# A nanobody against a universal stress protein

An arginine on a loop is the landmark of this site on a universal stress protein from Actinomycetota. Near it lie a strand carrying a second arginine and a helix bearing two glutamates. The structures and binding outcomes here are all predictions, with no affinity measurements behind them.

The target sequence: MAAQPKNIIVGFDGSQGAQRALHAAAHLIGYGSTLTVVSVDPNGVRTEPDVLAEARAWLLERLVTASYVRRAGDAANELVTVATELGADLLVVGRRSEDGEPAPGSVSAEVVRRAACNVLVVG

The starting nanobody: EVQLVESGGGLVQAGGSLGLSCSASGLIFSTSTMGWYRQAPGKQREFVARISFLGIINYADTVKGRFTISRDNAKNTVYLQMNSLKPEDTAVYYCSSQDLNFEEYWGQGTLVTVSS

Numbering runs sequentially along each chain and follows no antibody scheme. In the starting model, the binder's framework meets the target's Gly44 to Arg46 loop, its CDR2 lies along the helix, and its CDR3 reaches the strand. Each design is compared with the parent sequence, meaning the best one so far.

## The helix and the neighboring strand

Is tryptophan in place of the binder's Phe53 an upgrade? No, the prediction is more of a sidegrade. This CDR2 phenylalanine rests against Glu85 on the target's helix, while tryptophan only grazes it. The larger ring appears to add nothing, and the parent sequence stays.

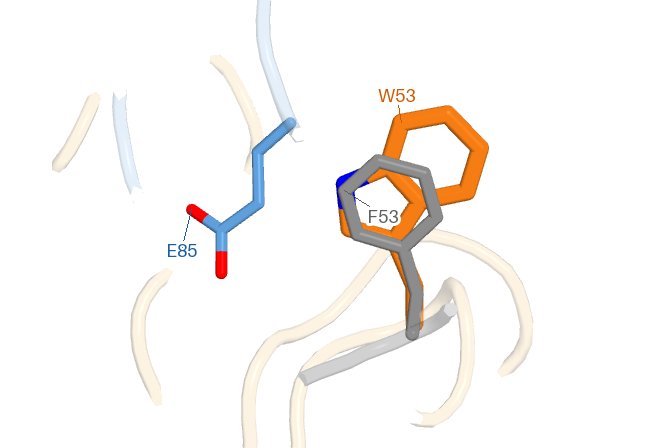
Tryptophan in place of Phe53 near target Glu85, with the old side chain gray, the new one orange and the target blue. These views use one predicted model apiece and draw its polar contacts as dashes; the text follows the consensus of the predictions, so the two can differ.

With lysine in place of Arg50, how well does the nanobody bind? Probably less well than before. Arg50, in CDR2, forms a salt bridge with the target's Glu78, hydrogen bonds to the backbone of Ala72 and lies against Arg71 despite their like charges. The lysine design has no dependable modelled pose. Charge alone seems insufficient: arginine's flat guanidinium group can stack and donate several hydrogen bonds at once.

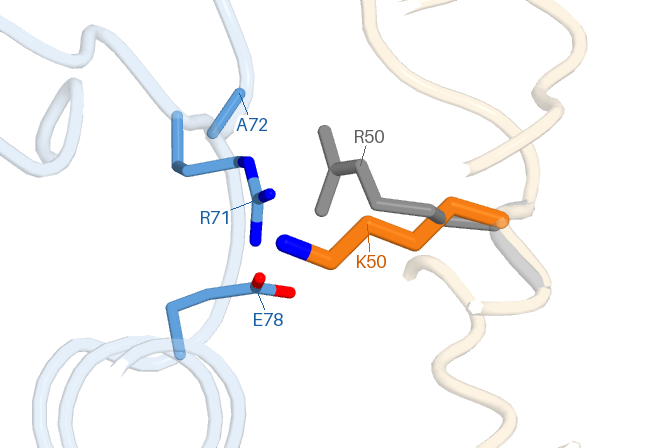
Lysine in place of Arg50, overlaid on the parent's pose beside target Arg71, Ala72 and Glu78.

Is lysine in place of Arg50, together with proline in place of Ile56, an upgrade or a downgrade? A predicted downgrade. Ile56 of CDR2 covers Thr81 and Thr84 on the target's helix, and the mutant cannot be placed with confidence. Lysine already fares worse alone, so proline's share is unclear.

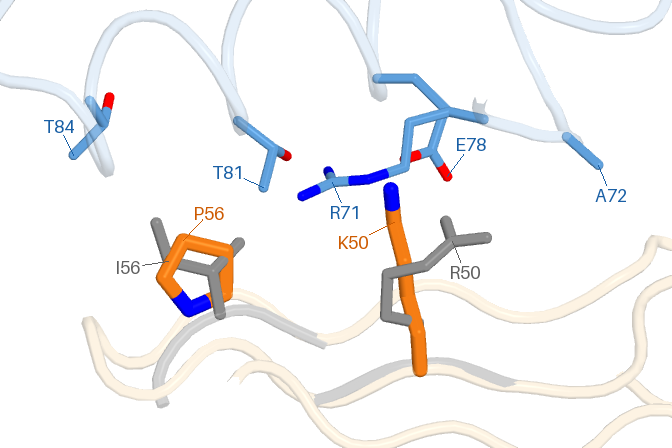
Lysine in place of Arg50 and proline in place of Ile56, overlaid on the parent's pose near target Arg71, Glu78, Thr81 and Thr84.

Are methionine in place of Ser52 and tyrosine in place of Phe102 an upgrade? No, a computed downgrade. Ser52 of CDR2 sits against the target's Glu85, and Phe102 of CDR3 against its Ser67, Val69 and Leu86. No reliable pose emerges. Both mutations add bulk, so either could crowd the interface.

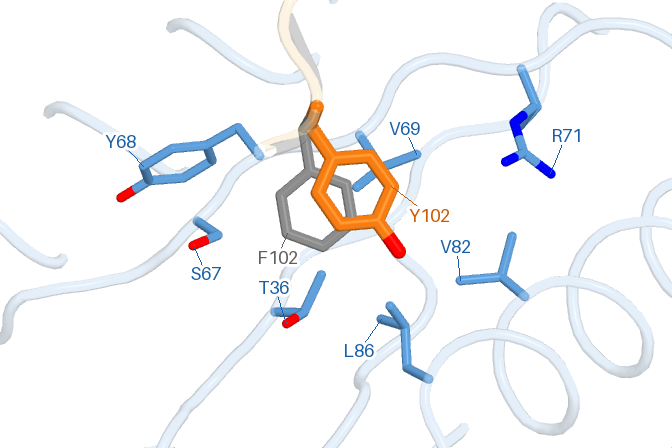
Tyrosine in place of Phe102, overlaid on the parent's pose near target Ser67, Val69 and Leu86.

With arginine in place of Thr33 and valine in place of Ile56, how well does the design bind? Probably less well. Thr33, in CDR1, just brushes the target's Arg71 and Glu85, and the mutant's placement is uncertain. Arginine might be repelled by Arg71, or the shorter valine might cover the helix threonines less fully.

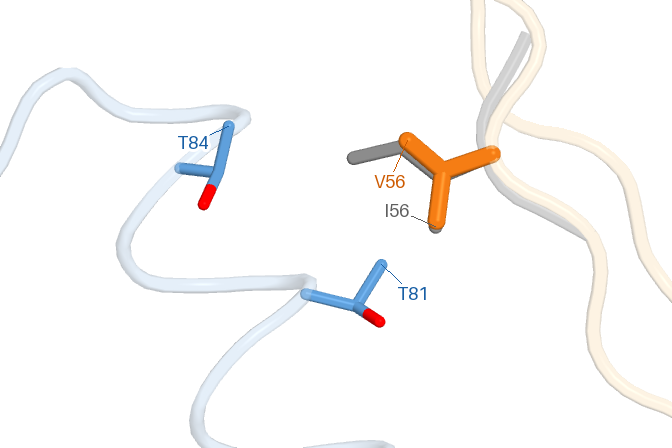
Valine in place of Ile56, overlaid on the parent's pose beside target Thr81 and Thr84.

Is the design with tyrosine in place of Phe53 and tryptophan in place of Phe102 an upgrade or a downgrade? A downgrade, by prediction. The original rings meet the target's Glu85 and its patch around Val69, respectively, and the larger pair yields no trustworthy pose. Since position 53 tolerates tryptophan, suspicion leans toward 102, though neither mutation is tested alone.

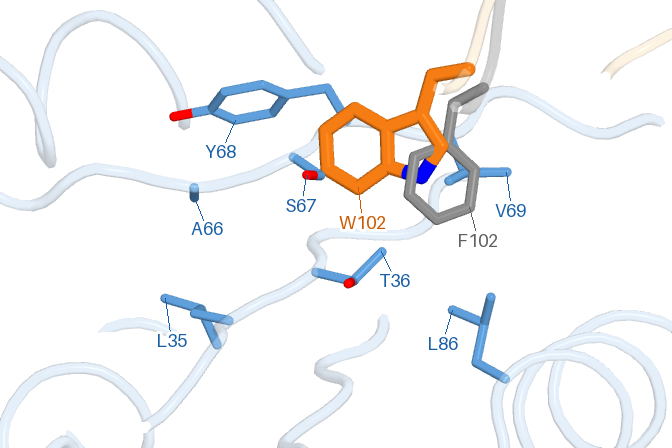
Tryptophan in place of Phe102, overlaid on the parent's pose near target Ser67, Tyr68, Val69 and Leu86.

## The binder position facing Glu85

Is arginine in place of Ser52 an upgrade? No, it is modelled as a downgrade. A positive charge might seem to suit the target's Glu85, which serine touches, but the complex does not settle into a clear arrangement. There may be too little room for a long side chain.

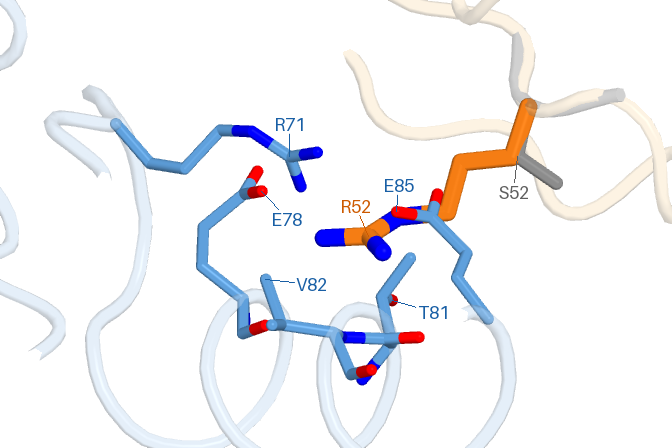
Arginine in place of Ser52, overlaid on the parent's pose near target Arg71, Glu78 and Glu85.

With glutamate in place of Ser52, how well does the nanobody bind? Probably less well than before. Serine's contact with the target's Glu85 again gives way to an uncertain pose. Repulsion may contribute, but the loss with either charge points toward size as the shared problem.

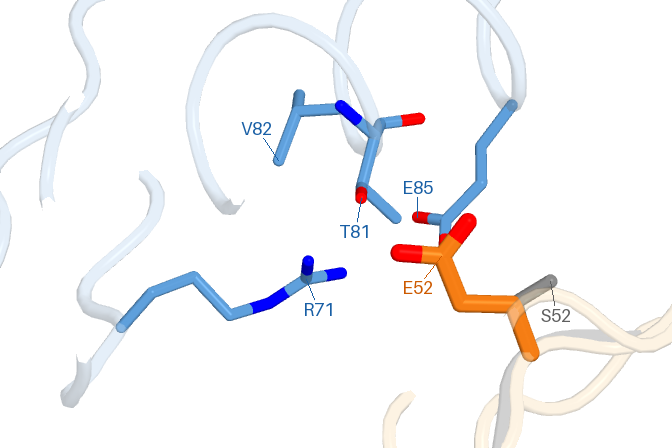
Glutamate in place of Ser52, overlaid on the parent's pose near target Arg71, Thr81 and Glu85.

Is glycine in place of Ser52, with isoleucine in place of Asn101, an upgrade or a downgrade? A large predicted upgrade. Glycine touches the target's Glu85 more lightly than serine, and CDR3 position 101 has no steady contact before or after, so the contacts do not explain the gain. Glycine may let CDR2 settle against the helix, or isoleucine may reshape CDR3. Both mutations enter the parent sequence.

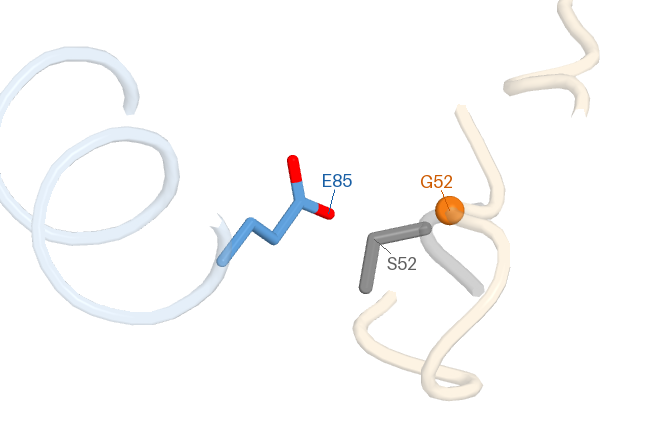
Glycine in place of Ser52, beside target Glu85.

## From the helix to the loop arginine

Is proline in place of Ile56 an upgrade on this parent? No, a steep predicted downgrade. Isoleucine lies across the target's Thr81 and Thr84, whereas proline leaves the nanobody without a convincing pose. It probably both shrinks that nonpolar contact and constrains the CDR2 backbone.

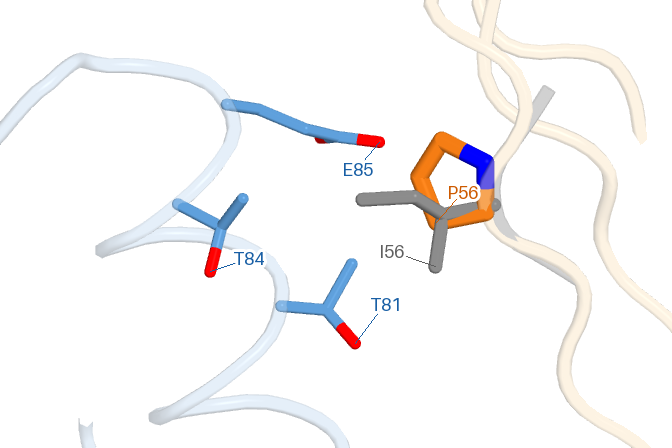
Proline in place of Ile56, overlaid on the parent's pose near target Thr81, Thr84 and Glu85.

With tryptophan in place of Glu104, how well does the design bind? Probably far less well. This CDR3 glutamate forms a salt bridge with Arg46, the target's loop arginine, and the mutant has no secure placement. A bulky, neutral ring is apparently a poor substitute for the opposite charge.

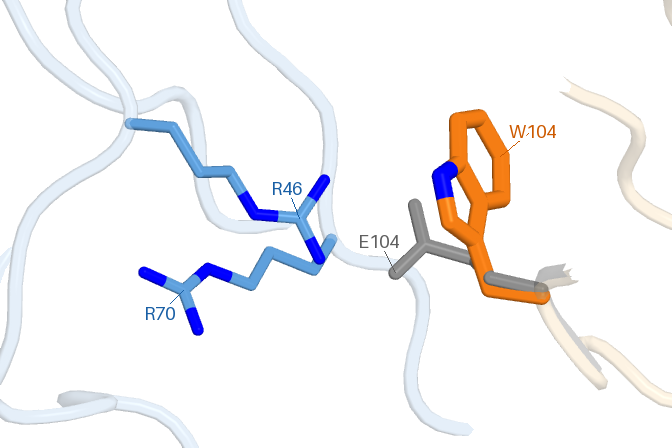
Tryptophan in place of Glu104, overlaid on the parent's pose near target Arg46 and Arg70.

Is tyrosine in place of Leu54 an upgrade or a downgrade? A large computed downgrade. In the current parent, this CDR2 leucine leans on the target's Glu85, and with tyrosine the pose becomes doubtful. The long, rigid ring may fit the helix surface less well than a compact aliphatic group.

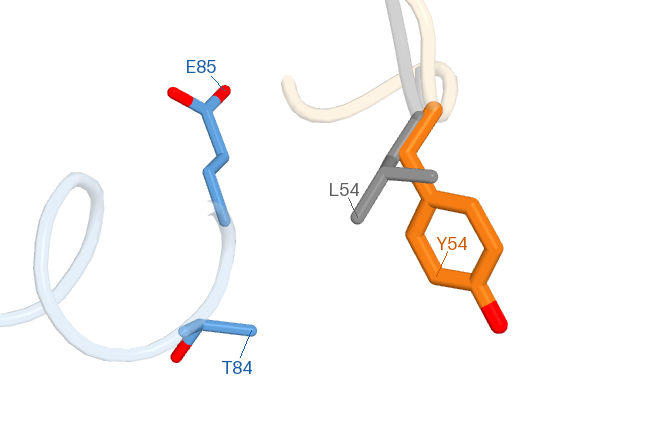
Tyrosine in place of Leu54, overlaid on the parent's pose beside target Thr84 and Glu85.

Are asparagines in place of both Arg50 and Phe102 an upgrade? No, a major downgrade in the prediction, with no reliable pose. Asparagine cannot reproduce Arg50's salt bridge to the target's Glu78 or Phe102's nonpolar contact with Val69 and Leu86. The earlier lysine result makes position 50 a plausible cause, without clearing 102.

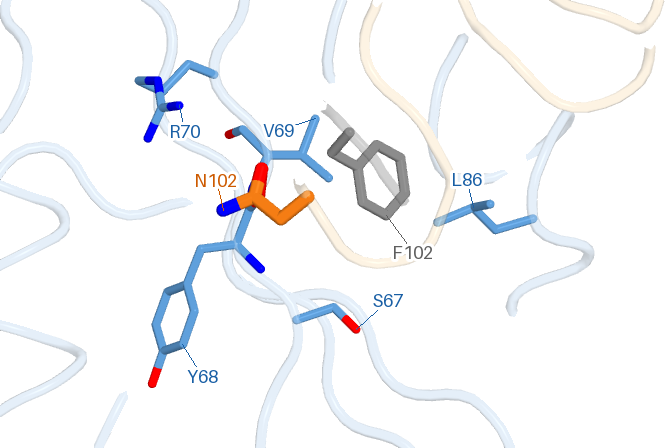
Asparagine in place of Phe102, near target Ser67, Val69 and Leu86.

With serine back in place of Gly52 and lysine in place of Ile57, how well does the nanobody bind? Probably much less well. Gly52 only skims the target's Glu85, Ile57 of CDR2 has no lasting contact, and the mutant's position is unresolved. This fits a preference for glycine at 52, but lysine could also be disturbing the loop.

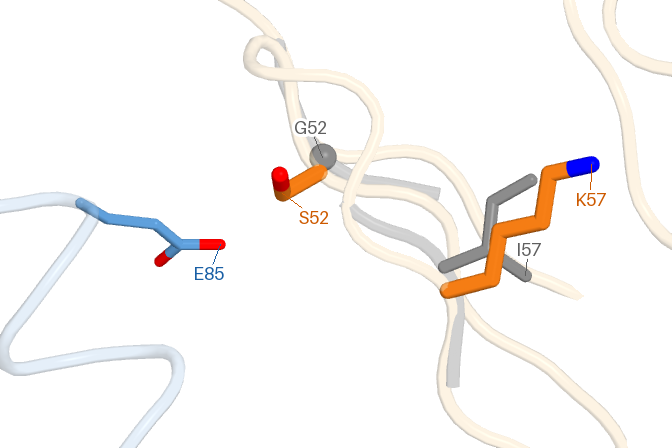
Serine in place of Gly52 and lysine in place of Ile57, shown with target Glu85.

## CDR3 along the strand

Is glycine in place of Phe102 an upgrade or a downgrade? A predicted upgrade. The ring's contacts with the target's Ser67, Val69 and Leu86 give way to a light touch on Tyr68 and Val69, while the binder's Gln98 gains a hydrogen bond to the backbone of target Arg70. Removing the ring may let CDR3 lie more favorably along the strand. Gly102 joins the parent sequence.

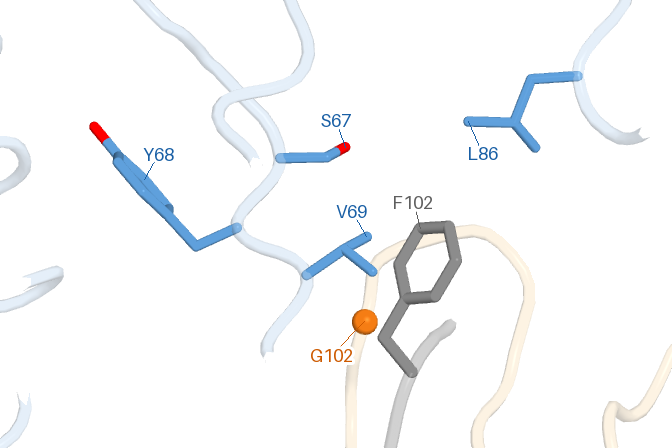
Glycine in place of Phe102, near target Ser67, Tyr68, Val69 and Leu86.

Are serine in place of Thr33 and arginine in place of Leu100 an upgrade? Yes, a modelled upgrade. In CDR3, Arg100 lies against the target's Leu86, which leucine hardly reaches, perhaps thanks to its longer side chain. Ser33 still brushes target Arg71 but no longer Glu85, and the binder's Arg50 loses its hydrogen bond to the Ala72 backbone. The two mutations cannot be credited separately, and both are carried forward.

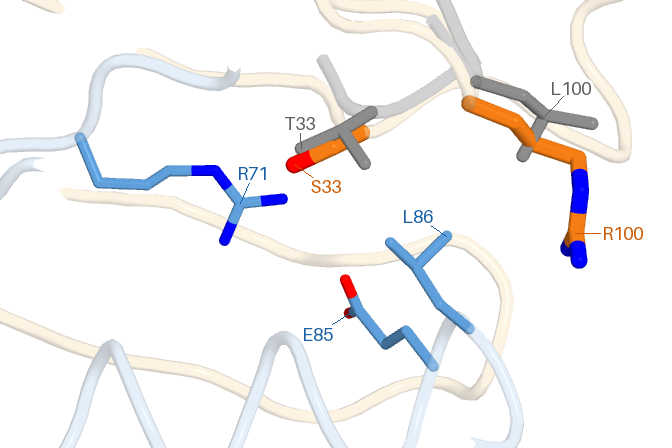
Arginine in place of Leu100 and serine in place of Thr33, near target Arg71, Glu85 and Leu86.

## CDR2 and CDR3 around Arg71 and Glu85

With glutamine in place of Arg50 and lysine in place of Gly52, how well does the design bind? Probably far less well, and no clear pose is found. Glutamine lacks the charge that pairs with the target's Glu78, while lysine adds a long side chain where glycine just meets Glu85. Either could account for the loss.

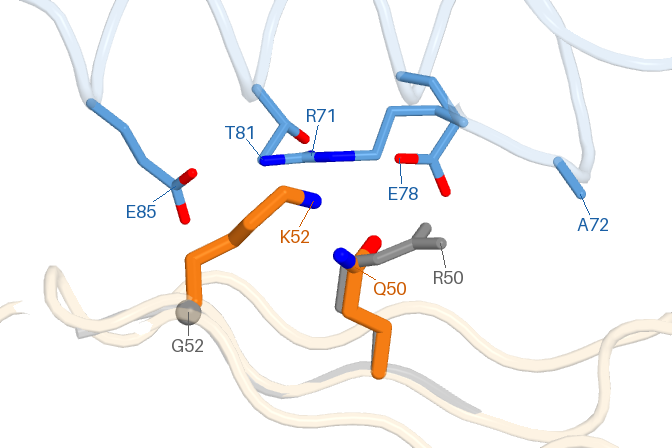
Glutamine in place of Arg50 and lysine in place of Gly52, overlaid on the parent's pose near target Arg71, Glu78 and Glu85.

Is histidine in place of Arg50, with proline in place of Ile101, an upgrade or a downgrade? A large predicted downgrade, with the docking left uncertain. Histidine is shorter and mostly neutral, so it is unlikely to keep the salt bridge to the target's Glu78. Ile101 by now grazes target Ser67, Tyr68 and Val69, and proline there could also distort CDR3.

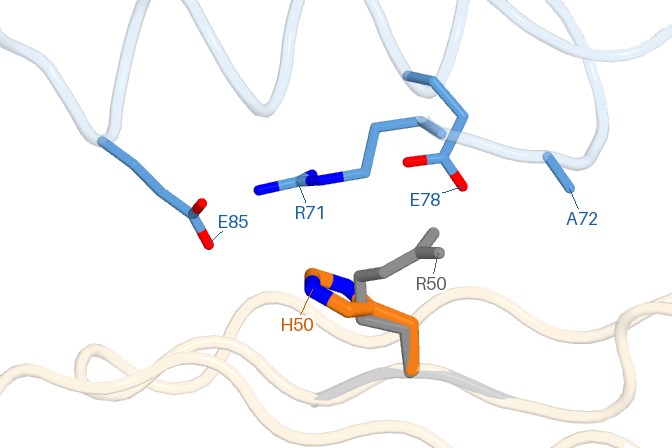
Histidine in place of Arg50, overlaid on the parent's pose near target Arg71, Ala72 and Glu78.

Are valine in place of Phe53 and aspartate in place of Gly102 an upgrade? No, a sharp computed downgrade. Valine keeps only a faint contact with the target's Glu85, and aspartate loses glycine's light touch on Tyr68 and Val69. The binder's Tyr37 gains contact with target Ala72, but Gln98 loses its hydrogen bond to the Arg70 backbone. CDR3 may have shifted, though the weaker helix contact could matter too.

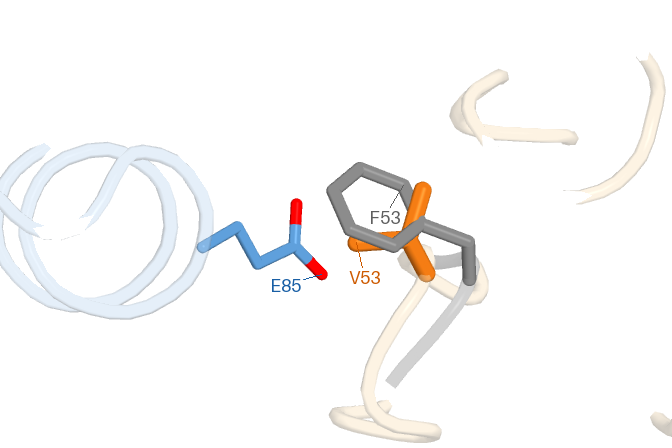
Valine in place of Phe53, beside target Glu85.

## What this target wants from a binder

The best design carries Ser33, Gly52, Arg100, Ile101 and Gly102. It is predicted to bind far better than the start, with a confidently modelled interface.

Its sequence: EVQLVESGGGLVQAGGSLGLSCSASGLIFSTSSMGWYRQAPGKQREFVARIGFLGIINYADTVKGRFTISRDNAKNTVYLQMNSLKPEDTAVYYCSSQDRIGEEYWGQGTLVTVSS

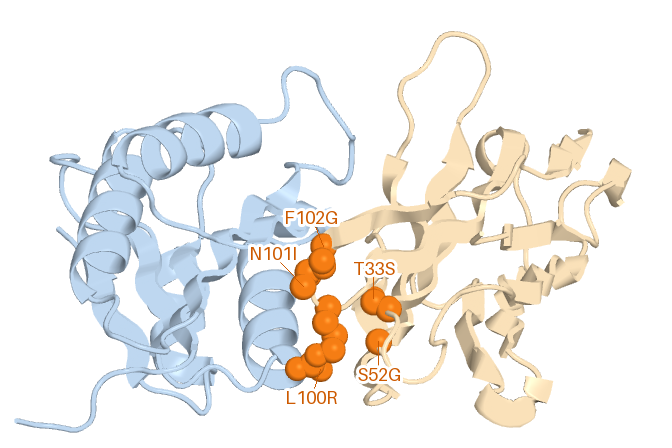
The whole final complex, with the target pale blue, the binder pale orange and the side chains that differ from the start as orange spheres.

At the target's loop, the predictions favor a binder glutamate at 104 to pair with Arg46, which the framework's Tyr37 and Trp106 also contact. The binder's Arg45 and Phe47 add backbone hydrogen bonds to this loop, although no framework position is varied here.

Along the helix, they favor arginine at binder position 50 to pair with Glu78, an aromatic ring at 53, and aliphatic side chains at 54 and 56 over Thr81, Thr84 and Glu85. The binder's Asn58, also untested, hydrogen bonds to Glu78 and Thr81. Position 52 seems to need very little bulk, with glycine in the best design.

At the strand, they favor glycine at binder position 102, with Gln98 hydrogen bonding to the target's Arg70 backbone and Arg71. Ser33, Arg100 and Ile101 are supported only as parts of paired mutations.

The predictions argue against replacing the binder's Arg50, even with lysine, and against long side chains at 52, tyrosine at 54, proline at 56 and tryptophan at 104.